# Mutations in a minibinder against a Bacillota PHP domain-containing protein

The target is a PHP domain-containing protein from Bacillota.

Target sequence: MKLKMLELVPKDIKFIVGAEISSTYRNQEYHITAYNCNPDNNKLKETCQYNIKQKEDYNRIIVEDVKKIVKLEDISDYYSYQYDKKRGGWTSLNYLIDKKVVGNMKEYFEIISASDKKLVFKEPLEAIRSIKESGGYPFLAHPAAYLKGEKLPKDILDEWKDFGICGIECYSPYLNNIEDAEYYVNYCRENNLMISAGSDCHGSFSDRQIGIPRVRLSEIRLDFI

Starting binder sequence: MVVYLDDERDPKLELVRRAFEVLAEEGFWFTSSAYADDDGPYFIDVFLEESPEDLRRLLEALR

This is the structural model for those sequences.
Amino acid sequence: MKLKMLELVPKDIKFIVGAEISSTYRNQEYHITAYNCNPDNNKLKETCQYNIKQKEDYNRIIVEDVKKIVKLEDISDYYSYQYDKKRGGWTSLNYLIDKKVVGNMKEYFEIISASDKKLVFKEPLEAIRSIKESGGYPFLAHPAAYLKGEKLPKDILDEWKDFGICGIECYSPYLNNIEDAEYYVNYCRENNLMISAGSDCHGSFSDRQIGIPRVRLSEIRLDFI
Amino acid sequence: MVVYLDDERDPKLELVRRAFEVLAEEGFWFTSSAYADDDGPYFIDVFLEESPEDLRRLLEALR
């Protein structure tokens, strides 16, 4: 890995490395992008392990529930199931595709709608505290993603500020229009919050393109770089 | 204001795609984004999902 990355770190590319931490806010999954975290911090490790356990339990219960729905005879191979991470996706999705229960993500979400299991991550305040204890800078990720492109109300943004975010990912592919980015930028300026951008690109899994939306460095504010 | 970078075939973007291939080959699960000045470098953020271990591995590889 190190030699391959050294070939890719030319003068023209600079990597900024961080963590993405899931949280549950008002019964919905919200993401926190965190710059500059110390990976050895115990509170951060505990938060991440908690969230991983929630994902593992959720995926297992989904497969168990789908077994009942489609009368799948045997899922004993699920408990040792592994997949190549280059494939993307997640455990229950890939397992059900391999078992030929679903053909794609759309069919997956249609079939799991019968399950009552909810994925519940760490509380936002606790997740943000663990990030900050690690020396990290927590940002509210892609705020346009959570209300189907509708703007997050200022009282919700105020709650996230009170949780201790350092900034907001104001530019993301989920914006309905450019004026929505300005709404978040103005909120950040008025509240002395940093400003980031993101493509929400998950490598080879997602159809989202790197560099979309296209944002200049002058349009963001990252005080630690 | 959002400003679009010009060329979809920008050689810097190809280097970013190669970096994503290396990260995927090494088993990382991540999300990322990119931004740049006109004449400056691409800044590429990479967020390792729920994984302090992968964060450590990547930081060491970039050192």

All structures and effects described here come from computation, not from experiment.

## W29→D, S32→G and L55→I

The mutant carrying W29→D, S32→G and L55→I is predicted to outperform the starting binder. In the second helix, I55 keeps leucine's contacts with target V17, G18 and P39 but trades C37 for A19. G32 retains the backbone hydrogen bond to target C201, while D29 gives up tryptophan's contact with target G88. No single mutation can be credited, and all three are carried forward in the new parent.

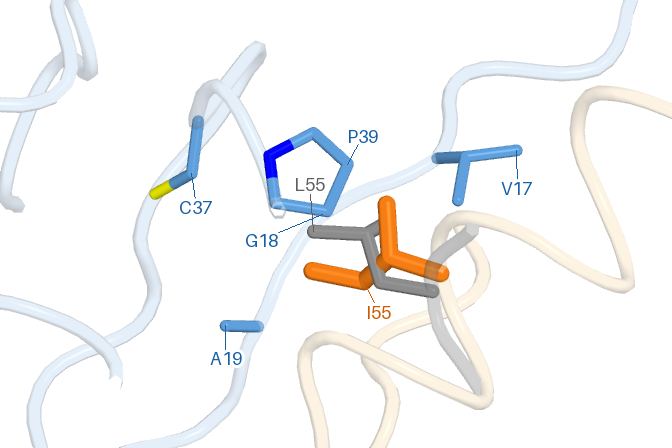
Binder L55→I beside target V17, G18, A19, C37 and P39, with the old side chain gray, the new one orange and target residues blue. The close-ups each come from a single predicted structure, whose polar contacts are dashed; only those that persist from model to model count as bonds in the text.

## L13→A, V22→I and E50→D

With L13→A, V22→I and E50→D installed, the binder is expected to be inferior to the parent. In the first helix, A13 no longer reaches target I210, and I22 moves from target K2, L3 and L6 to K4, M5 and L8. The shorter loop residue D50 gains a salt bridge to target K55 but leaves I21 and I52. Lost nonpolar packing may outweigh the new charge pair.

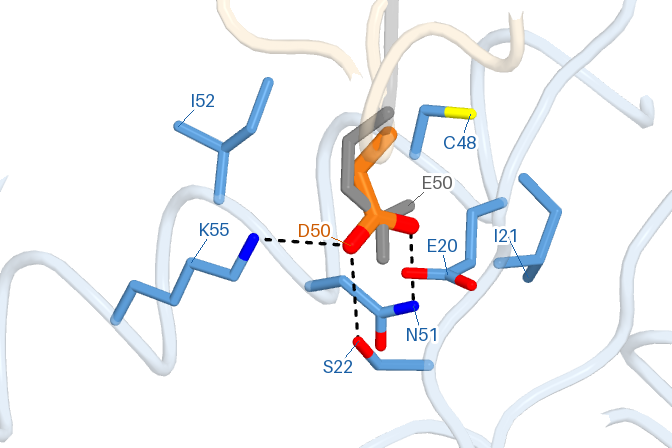
Binder E50→D with target E20, I21, S22, C48, N51, I52 and K55.

## S33→H, S51→M and P52→I

On this prediction, S33→H, S51→M and P52→I make binding much weaker. Serine 33, in the binder's first strand, rests on target G198, whereas histidine spreads across A197–S199 and G211–P213. I52 keeps proline's partners, and position 51 stays marginal. The ring may crowd a site suited to a small residue, although losing proline could also matter.

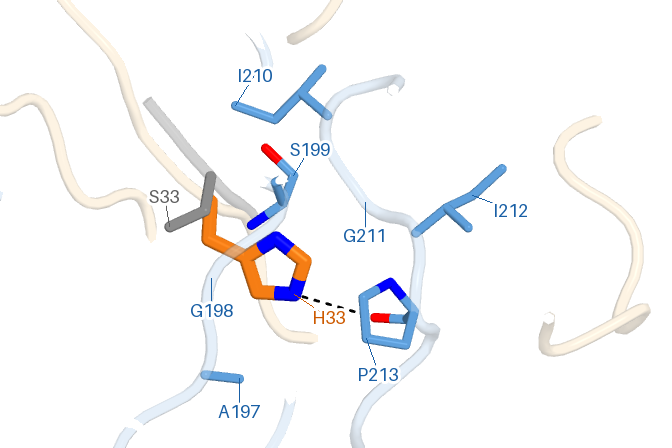
Binder S33→H with target A197–S199 and I210–P213.

## A19→V and Y42→V

In a word, the prediction for A19→V and Y42→V is better. Alanine 19 in the first helix only grazes target F15, while the larger valine packs against it. V42 loses tyrosine's contact with target I13 but preserves the backbone hydrogen bonds to D12 and K14. Fuller packing and valine's preference for strands are both plausible contributors. This mutant becomes the parent.

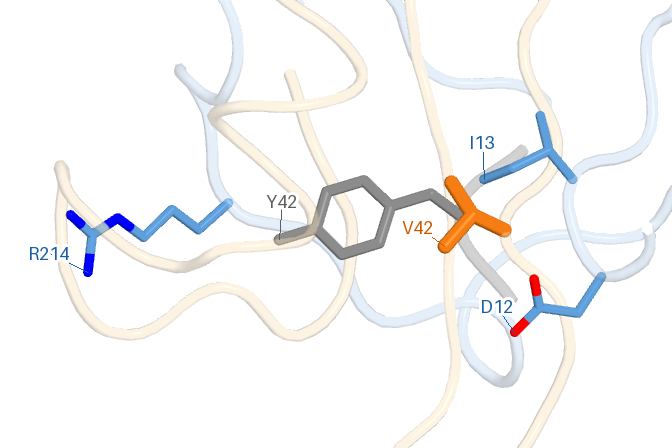
Binder Y42→V with target D12, I13 and R214.

## E50→Q and A61→V

Predicted engagement of the target is essentially unchanged by E50→Q and A61→V. Q50 keeps glutamate's packing on target I21, N51 and I52 and most of its hydrogen bonding, suggesting that the charge is dispensable. V61 meets target L3, as alanine does. The parent is retained.

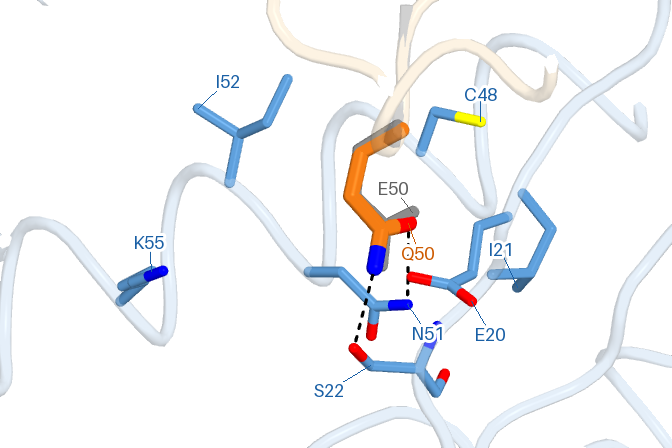
Binder E50→Q with target E20, I21, S22, C48, N51, I52 and K55.

## F30→I, S33→Y and R56→N

When F30→I, S33→Y and R56→N are modeled, the complex is strongly destabilized. Tyrosine 33 loses serine's hydrogen bond to the target A197 backbone and extends toward I210, G211 and P213. N56 reduces the salt bridge with target D40 to a hydrogen bond, and I30 still contacts target G203. Both ring substitutions at position 33 accompany large setbacks, which suggests limited room, though neither is tested alone.

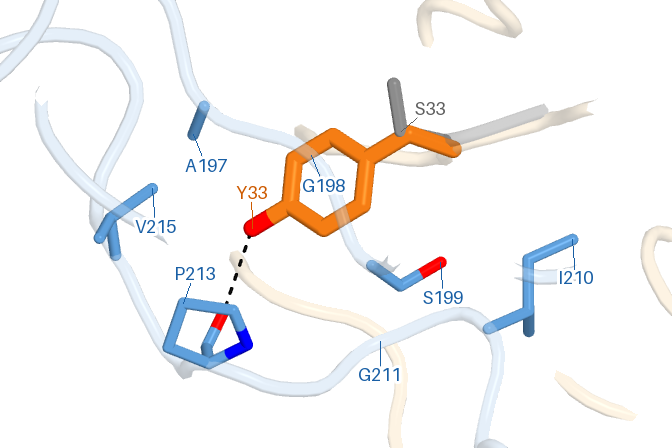
Binder S33→Y with target A197–S199, I210, G211, P213 and V215.

## E25→D, E49→K and E50→D

The mutant with E25→D, E49→K and E50→D is predicted to perform like the parent. D25 loses the salt bridge to target K2, and D50 again exchanges packing on target I21 and I52 for a salt bridge to K55. K49 replaces a negative charge that sits close to target E20. Relief of that repulsion may offset the losses, but the mutations are not adopted.

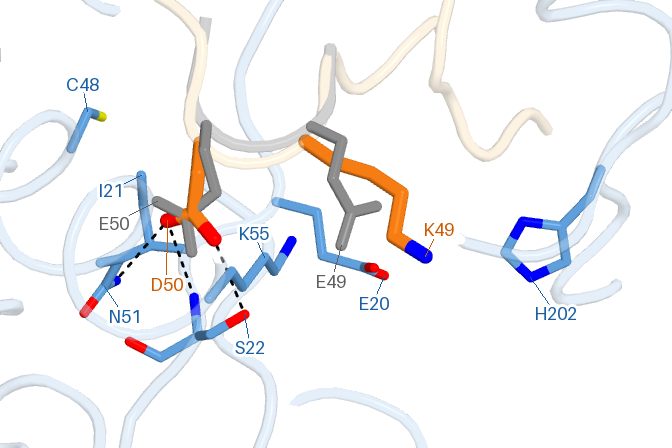
Binder E49→K and E50→D with target E20, I21, S22, C48, N51, K55 and H202.

## L5→F, D37→N and I55→M

With L5→F, D37→N and I55→M installed, the binder is expected to be equivalent to the parent. Position 5 remains peripheral, and N37 keeps aspartate's hydrogen bond to the target L217 backbone. M55 adds target C37 to isoleucine's contacts, so this largely nonpolar patch appears to accept several hydrophobic shapes.

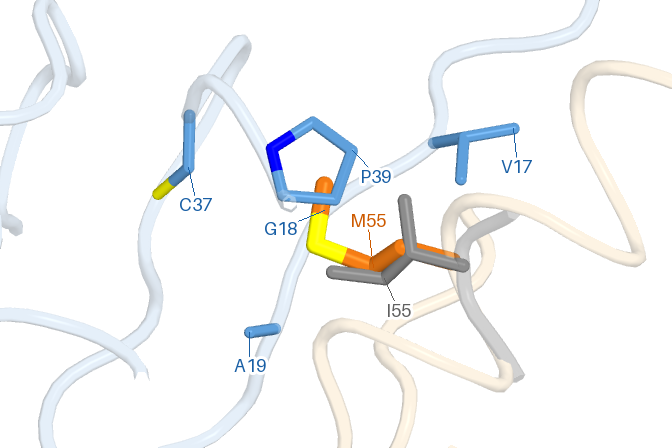
Binder I55→M with target V17, G18, A19, C37 and P39.

## A24→H, D45→I and V46→T

A24→H, D45→I and V46→T are predicted to weaken binding. The binder shifts, and its second strand changes register: I45 takes over the backbone hydrogen bonds that V46 makes to target I16 and G18. The hydrogen bond from D45 to target Y35 disappears, while H24 gains contact with target K86 and S204. The displaced strand pairing is a likely cost.

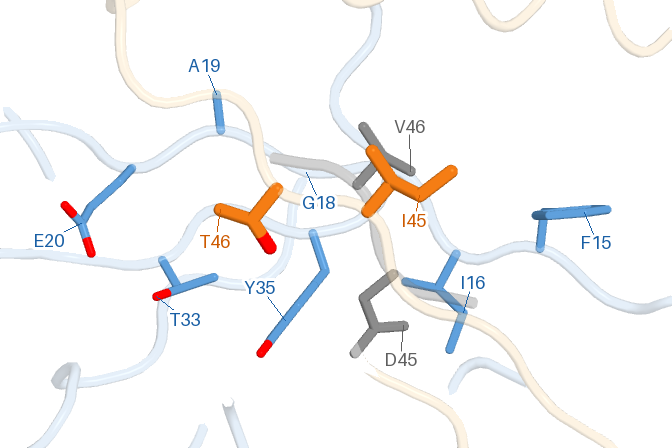
Binder D45→I and V46→T with target F15, I16, G18, A19, E20, T33 and Y35.

## V3→I, D37→T and E50→D

For V3→I, D37→T and E50→D, the computed verdict is worse. Position 3 has no stable contact in either form. T37 still touches target L217 but no longer hydrogen bonds to its backbone, and D50 again withdraws from target I21 and I52. Either loss could be responsible.

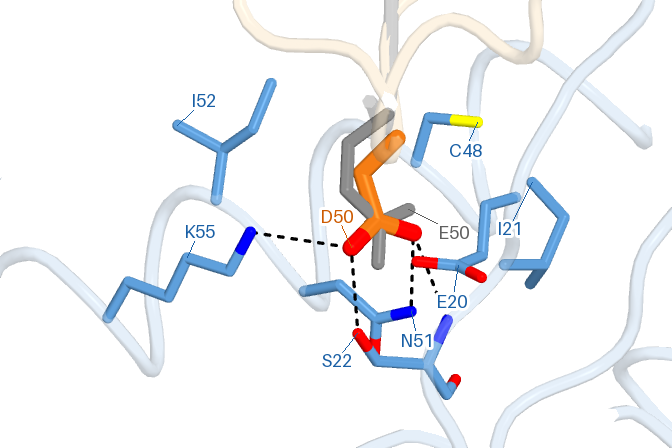
Binder E50→D with target E20, I21, S22, C48, N51, I52 and K55.

## F20→Y, D45→K and L48→I

Modeled engagement holds at about the parent's level with F20→Y, D45→K and L48→I. Despite the charge reversal, K45 keeps the hydrogen bond to target Y35, and it adds contacts with I16 and the A197 backbone. Position 45 may therefore need polarity more than a particular charge. I48 preserves the strand pairing, and Y20 retains target I210 but leaves F205.

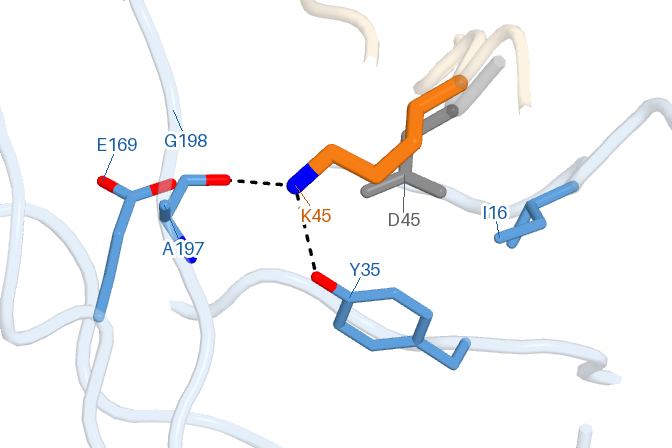
Binder D45→K with target I16, Y35, E169, A197 and G198.

## F28→M and P52→V

When F28→M and P52→V are modeled, the complex is about as stable as the parent's. M28 reaches target M1, which phenylalanine does not steadily contact. At the start of the second helix, V52 keeps target P39, L44 and K45 but loses C48. Proline thus appears replaceable, which points more toward H33 in the earlier mutant containing I52.

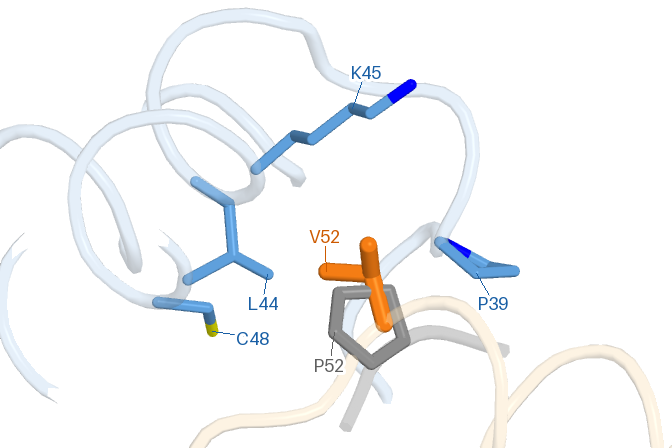
Binder P52→V with target P39, L44, K45 and C48.

## Y35→L, A36→Q and L48→Y

The mutant with Y35→L, A36→Q and L48→Y is predicted to fall far below the parent. Binder L35 still packs against target L217 and I220, and Q36 loses only glancing contacts. Y48 keeps the backbone hydrogen bonds to target G18 and E20 and adds V17. These contacts do not explain so large a drop.

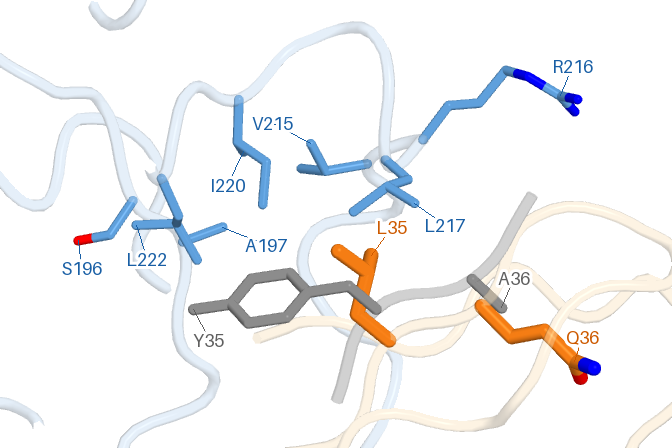
Binder Y35→L and A36→Q with target S196, A197, V215–L217, I220 and L222.

## R17→Y, F20→M and E49→K

With R17→Y, F20→M and E49→K installed, the expected result is a binder comparable to the parent. K49 packs against target E20 and hydrogen bonds to H202, removing the clash of like charges. However, Y17 and M20 both leave target F205 and contact only I210. The gain and the loss may cancel.

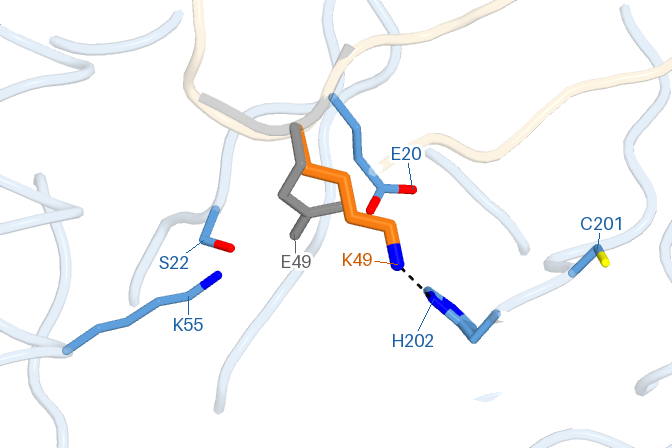
Binder E49→K with target E20, S22, K55, C201 and H202.

## Y35→W and F47→Y

On this prediction, Y35→W and F47→Y make binding weaker. Binder W35 keeps target I220 but swaps L217 for I16 and L222. Y47 gains a hydrogen bond to target Y35 while losing G18 and A34. Both enlargements may disturb a close fit between the binder's strands and the target, although their effects cannot be separated.

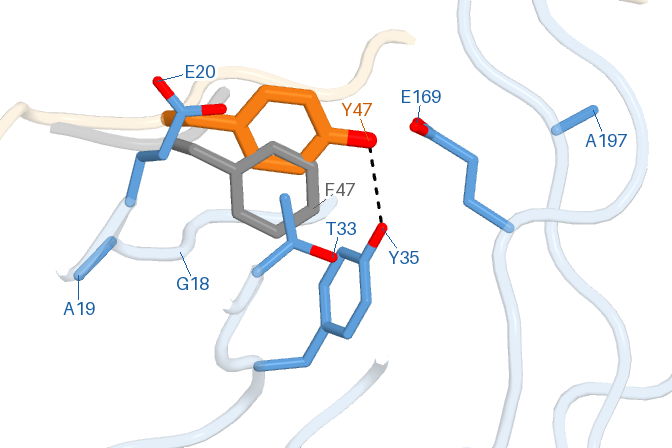
Binder F47→Y with target G18, A19, E20, T33, Y35, E169 and A197.

## Y4→P, E25→D and E50→D

The one-word prediction for Y4→P, E25→D and E50→D is worse. P4 loses tyrosine's packing and hydrogen bond with target R216, D25 loses the salt bridge to target K2, and D50 leaves target I21 and I52. The same two aspartates are tolerated alongside K49, so the difference probably reflects the loss of Y4, the absence of K49, or both.

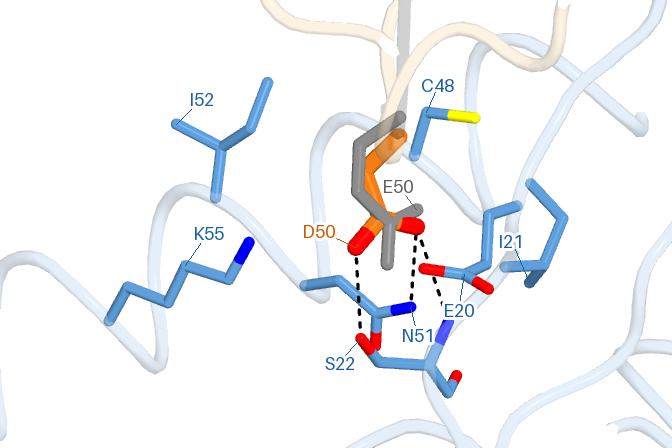
Binder E50→D with target E20, I21, S22, C48, N51, I52 and K55.

## L5→N, E26→N and E50→Q

Predicted engagement stays about the same with L5→N, E26→N and E50→Q. N5 gives up a slight contact with target R214, and N26 retains target M1 but not K2 or L3. Q50 again preserves packing on target I21 and I52, consistent with length mattering more than charge here.

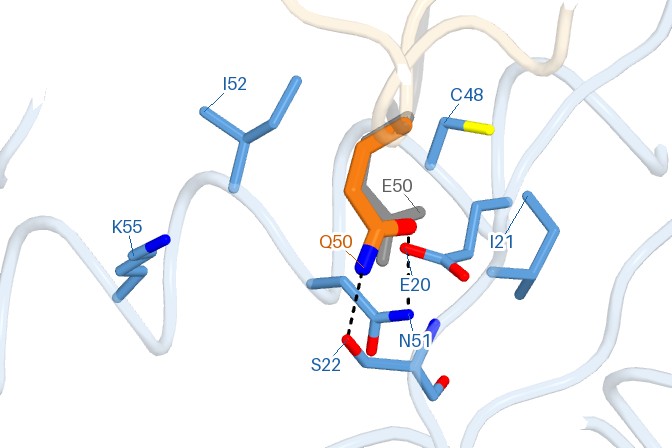
Binder E50→Q with target E20, I21, S22, C48, N51, I52 and K55.

## Final design

The best design carries A19→V, W29→D, S32→G, Y42→V and L55→I. It is predicted to bind better than the starting binder, and its interface is modeled with confidence.

Final binder sequence: MVVYLDDERDPKLELVRRVFEVLAEEGFDFTGSAYADDDGPVFIDVFLEESPEDIRRLLEALR

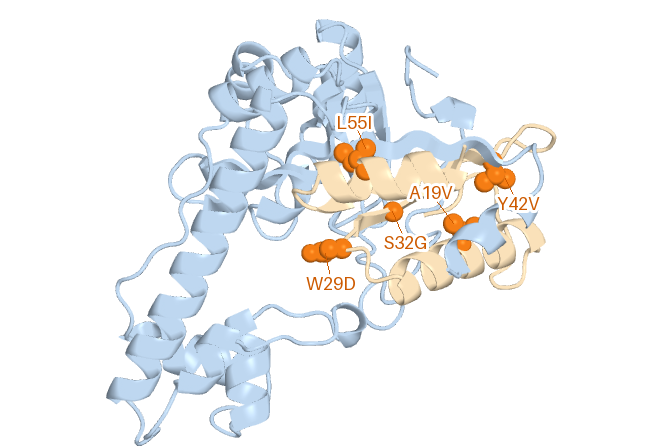
The final complex, with the target pale blue, the binder pale orange and side chains that differ from the start shown as orange spheres.

## What the predictions favor

Because every mutant combines mutations, these preferences are inferences. The predictions favor a binder whose second strand, through residues 42, 44, 46 and 48, pairs in register with the backbone of target D12–E20. Binder residue 45 suits a polar side chain able to hydrogen bond to target Y35. In the first strand, G32 bonds to target C201, and a small serine at 33 fits against target A197 and G198.

Nonpolar packing surrounds these strands. The models favor binder Y35 against target L217 and I220, F47 against target G18–E20 and T33–Y35, V19 against target F15, and isoleucine or methionine at 55 against target V17 and P39. Position 50 suits glutamate or glutamine, both long enough to reach target I21 and I52. Lysine at 49 is tolerated beside target E20, without a demonstrated net gain.

The predictions argue most strongly against bulky rings at binder position 33 and against the combination of L35, Q36 and Y48. They also discourage shifting the strand register, enlarging Y35 and F47 together, and shortening residue 50 to aspartate without a compensating change.